Mutating an antibody Fv against a FeoA-like protein

The target is the ferrous iron transporter FeoA-like domain-containing protein from Marispirochaeta.

Target sequence: MRHSDGNTMMTLRTPADLRTGRSCRVSALGKGRSFRARMVSLGIRPGAILTVVGGHGAGPRLLQVGPQRVMIGAEMVRHIFVTEEPYNE

Starting Fv, with its heavy chain (HC) and light chain (LC) each numbered sequentially: VH: QVQLQQSGSELVRPGASVKLSCKASGYTFTYGDMHWVKQRPGQGLEWIGTIDPRSGYTYYDEKFKNKATLTVDTSSSTAFMQLSSLTSEDSAVYFCTRIPLPFLEQYYIMYWGQGTLVTVSA VL: QAVVTQESALTTSPGETVTLTCRSSTGAVADDYTVNWVQEKPDHFFTGLIGDEDKRTPGVPARFSGSLIGHKAALTITGAQTEDESVYFCALESDDFLVFGGGTKLTVL

Predicted complex (target, then binder):
């Protein structure tokens, strides 16, 4: 599926761009095949719902993925692309 | 149509600094990392470091942590590498290179700049 | 840090199939890395051939293919041509860095 080419597609968001307590939907995974397979094994795949449980600044993020919580390092989190879910999920 | 256009050759003296540029076009500059690579004559390729143009995140090979500084200017779609305290060991061709985001760009291969020759000579 | 090993040199003839390999000292290449292949032509002209292990982009000749063979990555040229005489590097992509192989000089006689 192709993202829009218009101005609305100029900025991609990651879980690091959301405040604690916010939910988001994975729209895509960056990097190469190895990274994508590892994220999928944690339940982080296109369409998955993630909730930011902890973390801030340049550090790692603790994410709720279904029934489990996973810690994602700062270097990895910047390759999980998301759209923010409505505030009152 | 992706192009990485690098700045011209540099002839510099030992102890000086130089700032190399890499202007990107043909893709959205903030989509994906920019890497920098060193090639000495007759040698293979050494990865120097990575910068994420969106966040400014950098990561360097240990050998280059105190040699190279990576920055970007997103308004001009340009990545920069500053090399400090130059010695003859820094004489090399330097490249910028990127790997596209497969879900957005439909291209998978690495794209390379044409290289910038840096010659450090007394 | 992984050491990435390629054949230093290979010789083939026009029309023959040749396979270049890329091995990581840390184990099976695909476990830790995404494989990319790059061609260096004279005077430091680098161009990507294969990304994401086995993907070509339009403009890359179909005779180039990427694959995994056991624990190694492989670049296969099916029906080599004289213009394929070049140095070929594998570039192994991790989360935040690249590791290059030493390069394979391919001679086509």
């Amino acid at each position: 599926m192709r993202h829009s080419d218009g101005n609305t597609m100029m900025t991609l968001r990651t879980p690091a761009d959301l405040r604690t307590g916010r939910s988001c939907r994975v729209s895509a995974l960056g990097k190469g095949r190895s990274f994508r397979a590892r994220m999928v094994s944690l339940g982080i795949r296109p369409g998955a719902i993630l909730t930011v449980v902890g973390g801030h600044g340049a550090g790692p993020r603790l994410l709720q993925v279904g029934p489990q919580r996973v810690m994602i390092g700062a270097e990895m989190v910047r390759h999980i692309f998301v759209t923010e879910e409505p505030y009152n999920e | 149509q992706v192009q990485l256009q690098q700045s011209g050759s540099e002839l510099v003296r030992p102890g000086a600094s130089v700032k190399l540029s890499c202007k990107a076009s043909g893709y959205t500059f903030t989509y994906g990392d920019m890497h920098w690579v060193k090639q000495r004559p007759g040698q293979g390729l050494e990865w120097i470091g990575t910068i994420d143009p969106r966040s400014g995140y950098t990561y360097y090979d240990e050998k280059f942590k105190n040699k190279a500084t990576l920055t970007v200017d997103t308004s001009s779609s340009t990545a920069f590498m500053q090399l400090s305290s130059l010695t003859s060991e820094d004489s090399a061709v330097y490249f910028c290179t990127r790997i596209p985001l497969p879900f957005l760009e439909q291209y998978y291969i690495m794209y390379w700049g044409q290289g910038t020759l840096v010659t450090v000579s007394a | 840090q992984a050491v990435v090993t390629q054949e230093s040199a290979l010789t083939t003839s026009p029309g023959e199939t040749v396979t270049l390999t890329c091995r990581s000292s840390t184990g099976a290449v695909a476990d830790d890395y995404t494989v990319n292949w790059v061609q260096e032509k004279p005077d430091h002209f680098f161009t990507g051939l294969i990304g994401d292990e086995d993907k070509r982009t339009p403009g890359v000749p179909a005779r180039f293919s990427g694959s995994l063979i056991g624990h190694k990555a492989a670049l296969t040229i099916t029906g080599a041509q004289t213009e394929d005489e070049s140095v070929y590097f594998c570039a192994l992509e991790s989360d935040d860095f690249l590791v290059f192989g030493g390069g394979t000089k391919l001679t086509v006689l």

All structures and binding effects described here are computed predictions, and none has been measured.

Round 1 is LC Leu98→Met, at a CDR-L3 position with no steady contact to the target. The variant ranks higher than the starting design, and the mutation is kept. Methionine makes no steady contact either. Elsewhere, LC Asp52 gains a salt bridge to target Arg33, while HC Phe103 loses target Leu29 and LC Thr34 loses a hydrogen bond to the backbone of target Ser34. Any benefit is probably indirect, and these mixed changes do not explain it.

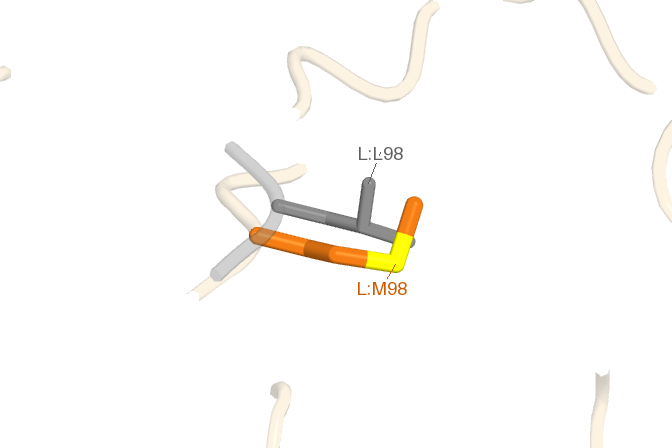
LC Leu98→Met, with no target residue near enough to draw; close-ups show the old side chain in gray, the new one in orange and target residues in blue. Only one of the repeated predictions is pictured each time, with dashes for its possible hydrogen bonds; the description keeps to bonds found in a majority of the models.

Round 2 tries HC Tyr57→Trp in CDR-H2, where the tyrosine lies against target Glu75 and Arg78 on a helix. Predicted binding is greatly reduced. Tryptophan keeps the contact with Arg78 but not Glu75, and the loss spreads: LC Asp96 leaves target Glu75, and LC Glu93 no longer packs against target Lys31. The site may need the particular shape and polar tip of tyrosine.

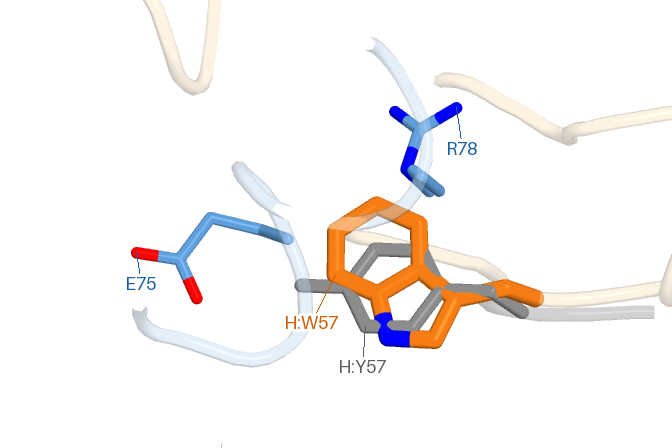
HC Tyr57→Trp beside target Glu75 and Arg78.

In round 3, HC Tyr108→Ser replaces a CDR-H3 ring that has no steady target contact. It scores below the best design so far. Serine also makes none, HC Leu104 comes away from target Leu12, and LC Asp96 picks up a salt bridge to target Arg78. One possible reading is that the ring supports the loop and so helps position its neighbors.

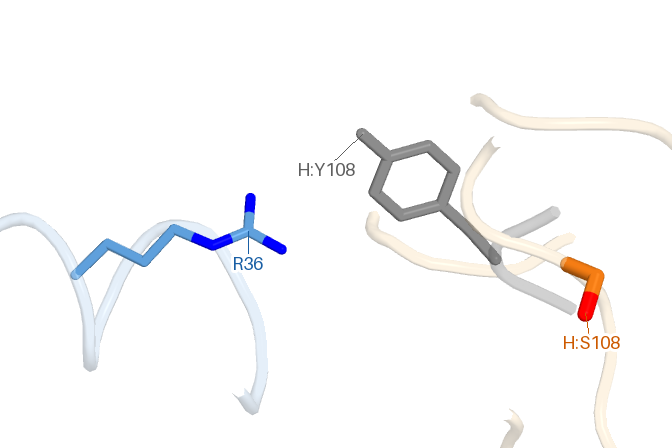
HC Tyr108→Ser, with target Arg36.

Round 4 returns to the tyrosine resting on target Glu75 and Arg78, with HC Tyr57→Phe. The variant ranks far lower, and no reliable binding pose emerges. Phenylalanine lacks only the hydroxyl, which tryptophan also lacks, so that group may matter between these charged side chains. No hydrogen bond from it is seen, however, and the explanation remains tentative.

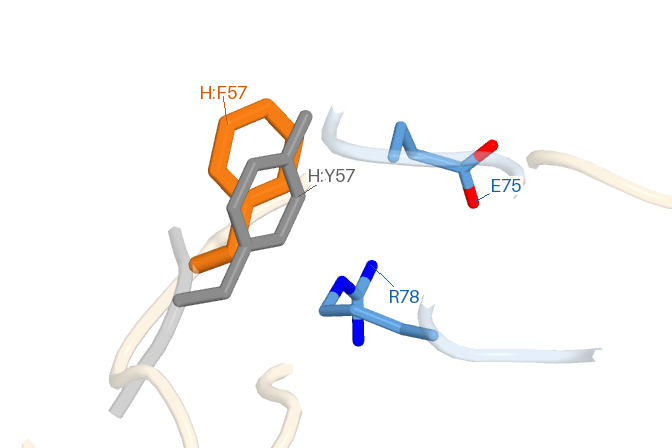
HC Tyr57→Phe, with target Glu75 and Arg78.

Round 5 is LC Asp52→Gly in CDR-L2. The aspartate forms salt bridges with target Arg33 and Arg36, and is also hydrogen bonded to Arg33 through backbone atoms. The mutation is expected to hurt badly. The variant cannot be placed on the target with confidence, so its contacts are unknown. Glycine probably costs both the charge that pairs with these arginines and some of the rigidity that holds the loop against them.

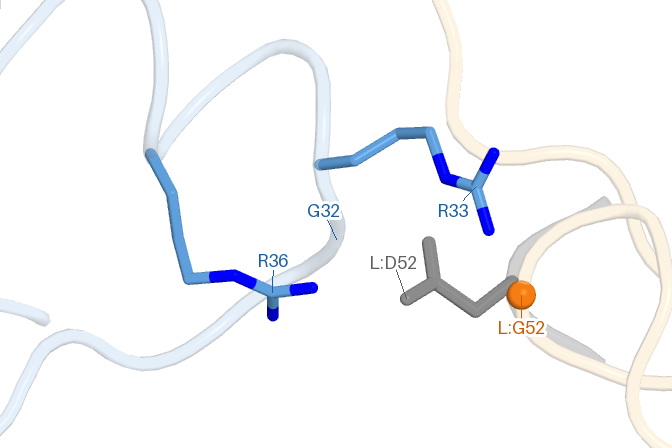
LC Asp52→Gly overlaid on the earlier pose, with target Gly32, Arg33 and Arg36.

Round 6 makes LC Glu93→Leu in CDR-L3, where the glutamate lies along target Lys31 and forms a salt bridge with it. This ranks lower than the best design so far. Leucine finds no steady partner and the pose shifts. New contacts appear, including HC Pro102 with target Arg36, but HC Asp33 loses its salt bridge to target Arg78 and LC Thr34 leaves target Gly32. The charge pair likely helps fix the orientation of the Fv, which a hydrocarbon side chain cannot do in the same way.

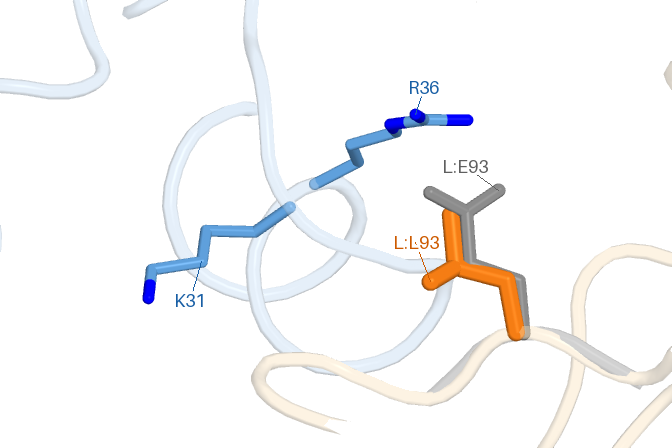
LC Glu93→Leu, with the old binder overlaid on the new pose and target Lys31 and Arg36 drawn.

Round 7 tests LC Asp31→Ser at a CDR-L1 residue that only grazes target Ser34. The variant scores far below the best design so far. The new serine makes a backbone hydrogen bond to target Ser34, while LC Asp52 loses its salt bridge to target Arg33. Removing negative charge near a basic stretch of the target may be costly, but the contacts alone do not account for so large a drop.

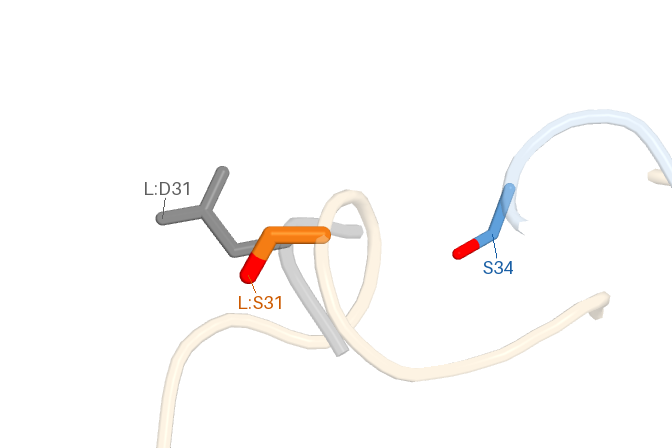
LC Asp31→Ser next to target Ser34.

Round 8 brings LC Lys55→Asn in CDR-L2, where the lysine sits close to the positive charge of target Arg33. Predicted binding is improved, and the mutation joins LC Met98 in the best design so far. Asparagine has no steady target contact, so the likely benefit is relief of repulsion. Nearby, LC Ala30 and LC Thr34 gain hydrogen bonds to target Ser34 and Gly32, respectively, although LC Asp95 loses one to target Lys31.

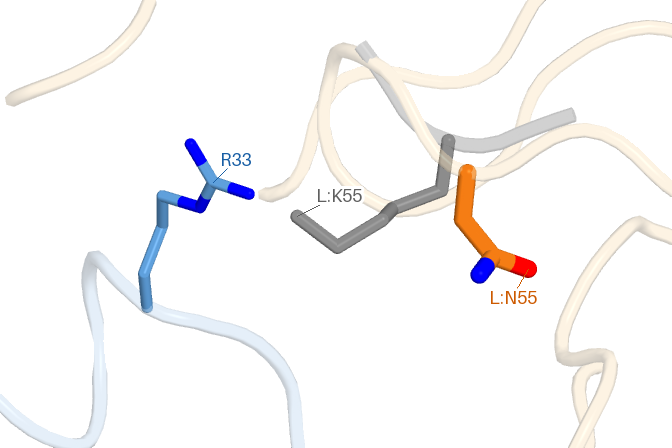
LC Lys55→Asn, with target Arg33.

Round 9 is LC Asp95→Val in CDR-L3. The aspartate forms a salt bridge with target Arg38, touches target Met76 and the like-charged Glu75, and makes backbone hydrogen bonds to target Arg78 and His79. Predicted binding is about unchanged, and the aspartate stays. Valine nestles among target Lys31, Phe35, Glu75, Met76 and His79. Added nonpolar contact and the end of the repulsion from Glu75 plausibly offset the lost polar bonds.

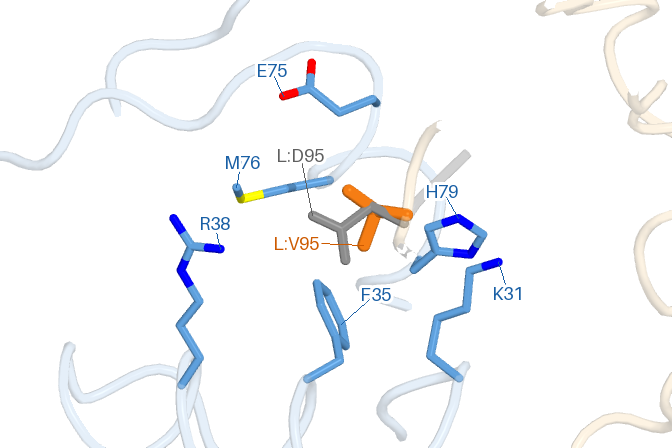
LC Asp95→Val among target Lys31, Phe35, Arg38, Glu75, Met76 and His79.

In round 10, HC Pro102→Tyr changes a CDR-H3 residue that rests against target Lys31. The variant scores above the best design so far and takes its place. Tyrosine contacts target Gly30 and Arg36, and its main chain hydrogen bonds to that of Gly30. HC Phe103 also reaches Gly30, and LC Thr34 bonds to the backbone of target Arg33 and Ser34, while LC Ala30 and LC Asp31 lose their bonds to Ser34. Unlike proline, tyrosine has a backbone NH to donate, and its ring suits an arginine neighbor; either feature could contribute.

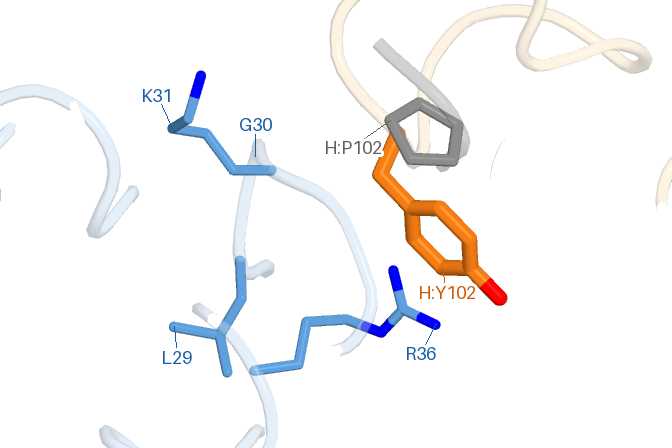
HC Pro102→Tyr, with target Leu29, Gly30, Lys31 and Arg36.

Round 11 tries HC Asp33→Ser in CDR-H1, where the aspartate makes a salt bridge to target Arg78 and a hydrogen bond to target His79. Predicted binding is sharply reduced. Serine holds neither partner and gains no other steady contact. Being shorter and neutral, it probably cannot replace the carboxylate that anchors this end of the target helix.

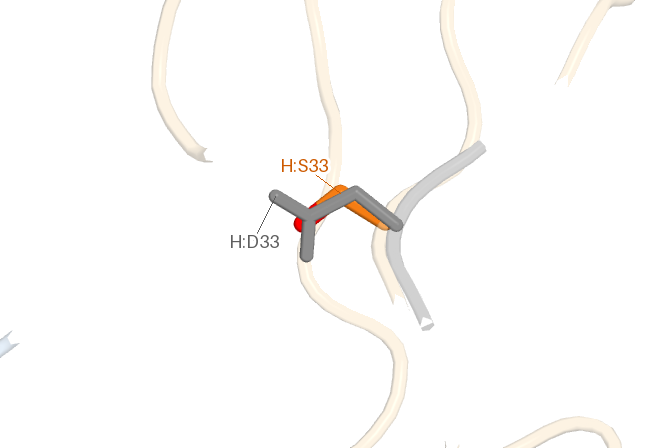
HC Asp33→Ser, with the old binder overlaid on the new pose and no target residue close enough to draw.

Round 12 is LC Asp95→Glu. In the current design the aspartate pairs with target Arg38, touches target Met76 and lies near the like charge of target Glu75. The mutation is expected to hurt. Glutamate keeps the Arg38 salt bridge and the Met76 contact, and HC Tyr59 now touches target Glu75, so the contacts offer no clear cause. Since valine is tolerated here, a compact side chain may matter more than the charge.

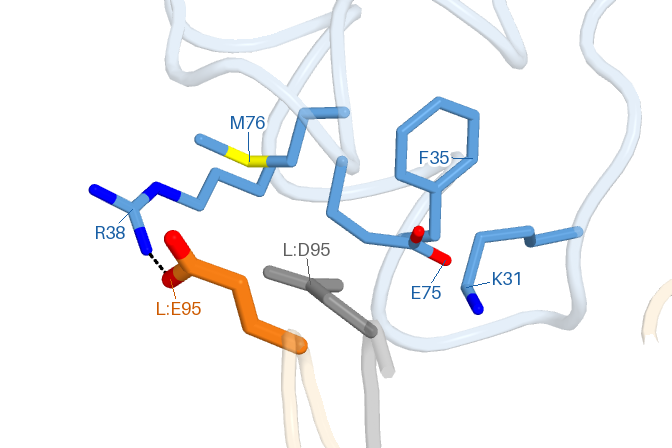
LC Asp95→Glu, with target Lys31, Phe35, Arg38, Glu75 and Met76.

Round 13 makes HC Phe103→Gly in CDR-H3, where the ring sits in a patch formed by target Leu12, Ala28, Leu29, Gly30 and Phe81. This ranks far below the best design so far. The Fv adopts a different pose, in which glycine merely brushes target Ser27 and Pro46. The ring appears to be a central hydrophobic anchor, and glycine leaves nothing to fill its place.

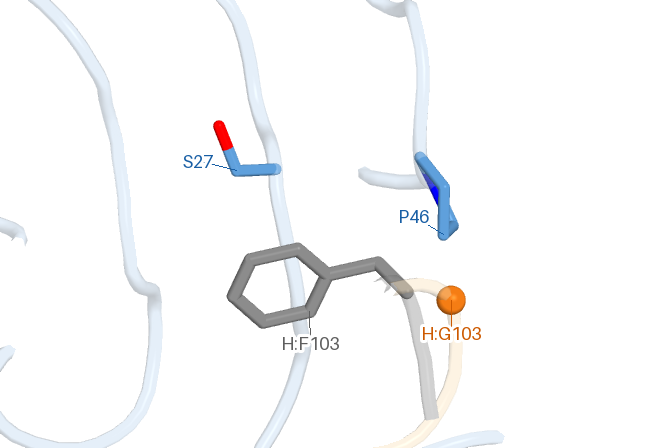
HC Phe103→Gly, with the old binder overlaid on the new pose and target Ser27 and Pro46 drawn.

Round 14 moves one residue along, with HC Leu104→Trp at a leucine that touches target Met9. The variant scores far lower. Tryptophan makes no steady contact, HC Tyr102 loses both its packing and its main-chain bond with target Gly30, and HC Tyr57 leaves target Glu75. Contacts gained elsewhere, such as HC Arg54 with target Leu12, do not compensate. The bulky ring probably disturbs how CDR-H3 sits.

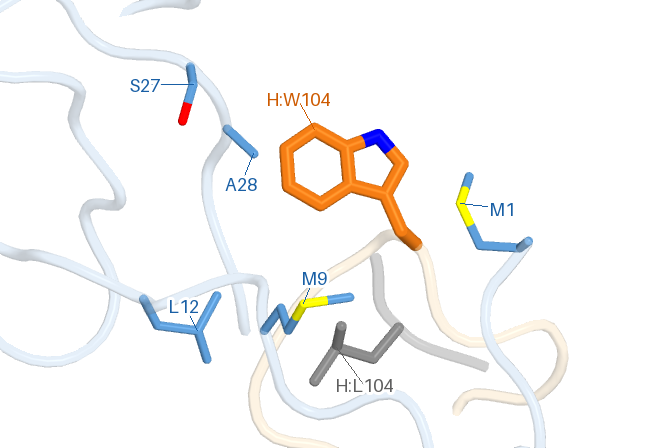
HC Leu104→Trp, with target Met1, Met9, Leu12, Ser27 and Ala28.

Round 15 is HC Phe103→Tyr, adding a hydroxyl to the ring that contacts target Leu12, Ala28, Leu29, Gly30 and Phe81. It is expected to hurt substantially. Tyrosine retains only Leu12 and Ala28 from that patch. HC Tyr102 again comes off target Gly30, and HC Tyr108 loses a hydrogen bond to the backbone of target Gly32. Taken with the glycine result, this suggests a snug nonpolar site that needs filling but has little room for a polar tip.

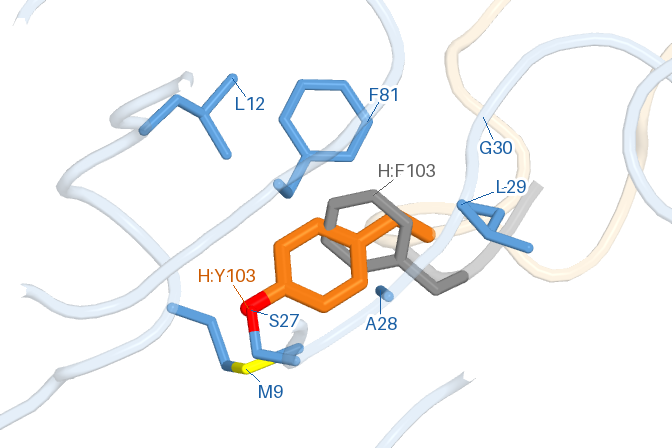
HC Phe103→Tyr, with target Met9, Leu12, Ser27, Ala28, Leu29, Gly30 and Phe81.

The best design overall is the one from round 10, carrying LC Leu98→Met + LC Lys55→Asn + HC Pro102→Tyr. It ranks far higher than the starting design, and its interface is predicted with confidence.

Final sequence: VH: QVQLQQSGSELVRPGASVKLSCKASGYTFTYGDMHWVKQRPGQGLEWIGTIDPRSGYTYYDEKFKNKATLTVDTSSSTAFMQLSSLTSEDSAVYFCTRIPLYFLEQYYIMYWGQGTLVTVSA VL: QAVVTQESALTTSPGETVTLTCRSSTGAVADDYTVNWVQEKPDHFFTGLIGDEDNRTPGVPARFSGSLIGHKAALTITGAQTEDESVYFCALESDDFMVFGGGTKLTVL

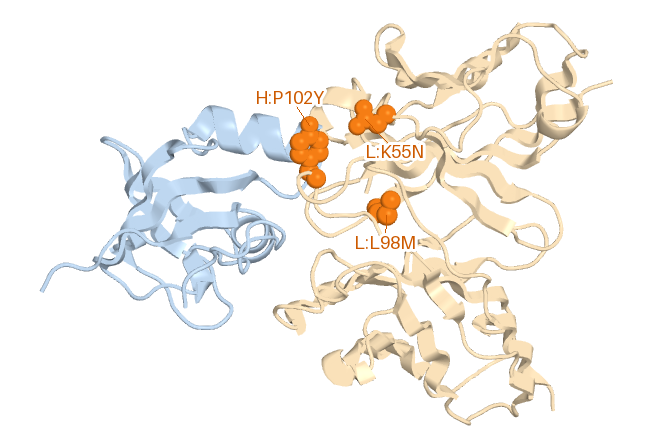
The final complex, with the target in pale blue, the binder in pale orange and the side chains that differ from the start as orange spheres.

Against this target, the predictions favor a hydrophobic anchor in CDR-H3 flanked by well-placed acids. Phenylalanine suits HC 103, on the patch around target Leu12, Ala28 and Phe81. Beside it, tyrosine at HC 102 engages target Gly30 and Arg36, leucine at HC 104 meets target Met9, and tyrosine at HC 108 reaches target Lys31 and Gly32 in the final model. The helix bearing target Glu75, Arg78 and His79 is best served by tyrosine at HC 57 and aspartate at HC 33.

On the basic stretch from target Lys31 to Arg38, the predictions favor keeping LC Asp31, LC Asp52 and LC Glu93, with neutral asparagine at LC 55. LC 95 accepts a compact aspartate or valine but fares worse with glutamate, and methionine is preferred at LC 98 for no evident reason. They argue against positive charge near target Arg33, removal of the anchoring acids, extra bulk at HC 104, and even conservative aromatic swaps at HC 57 and HC 103.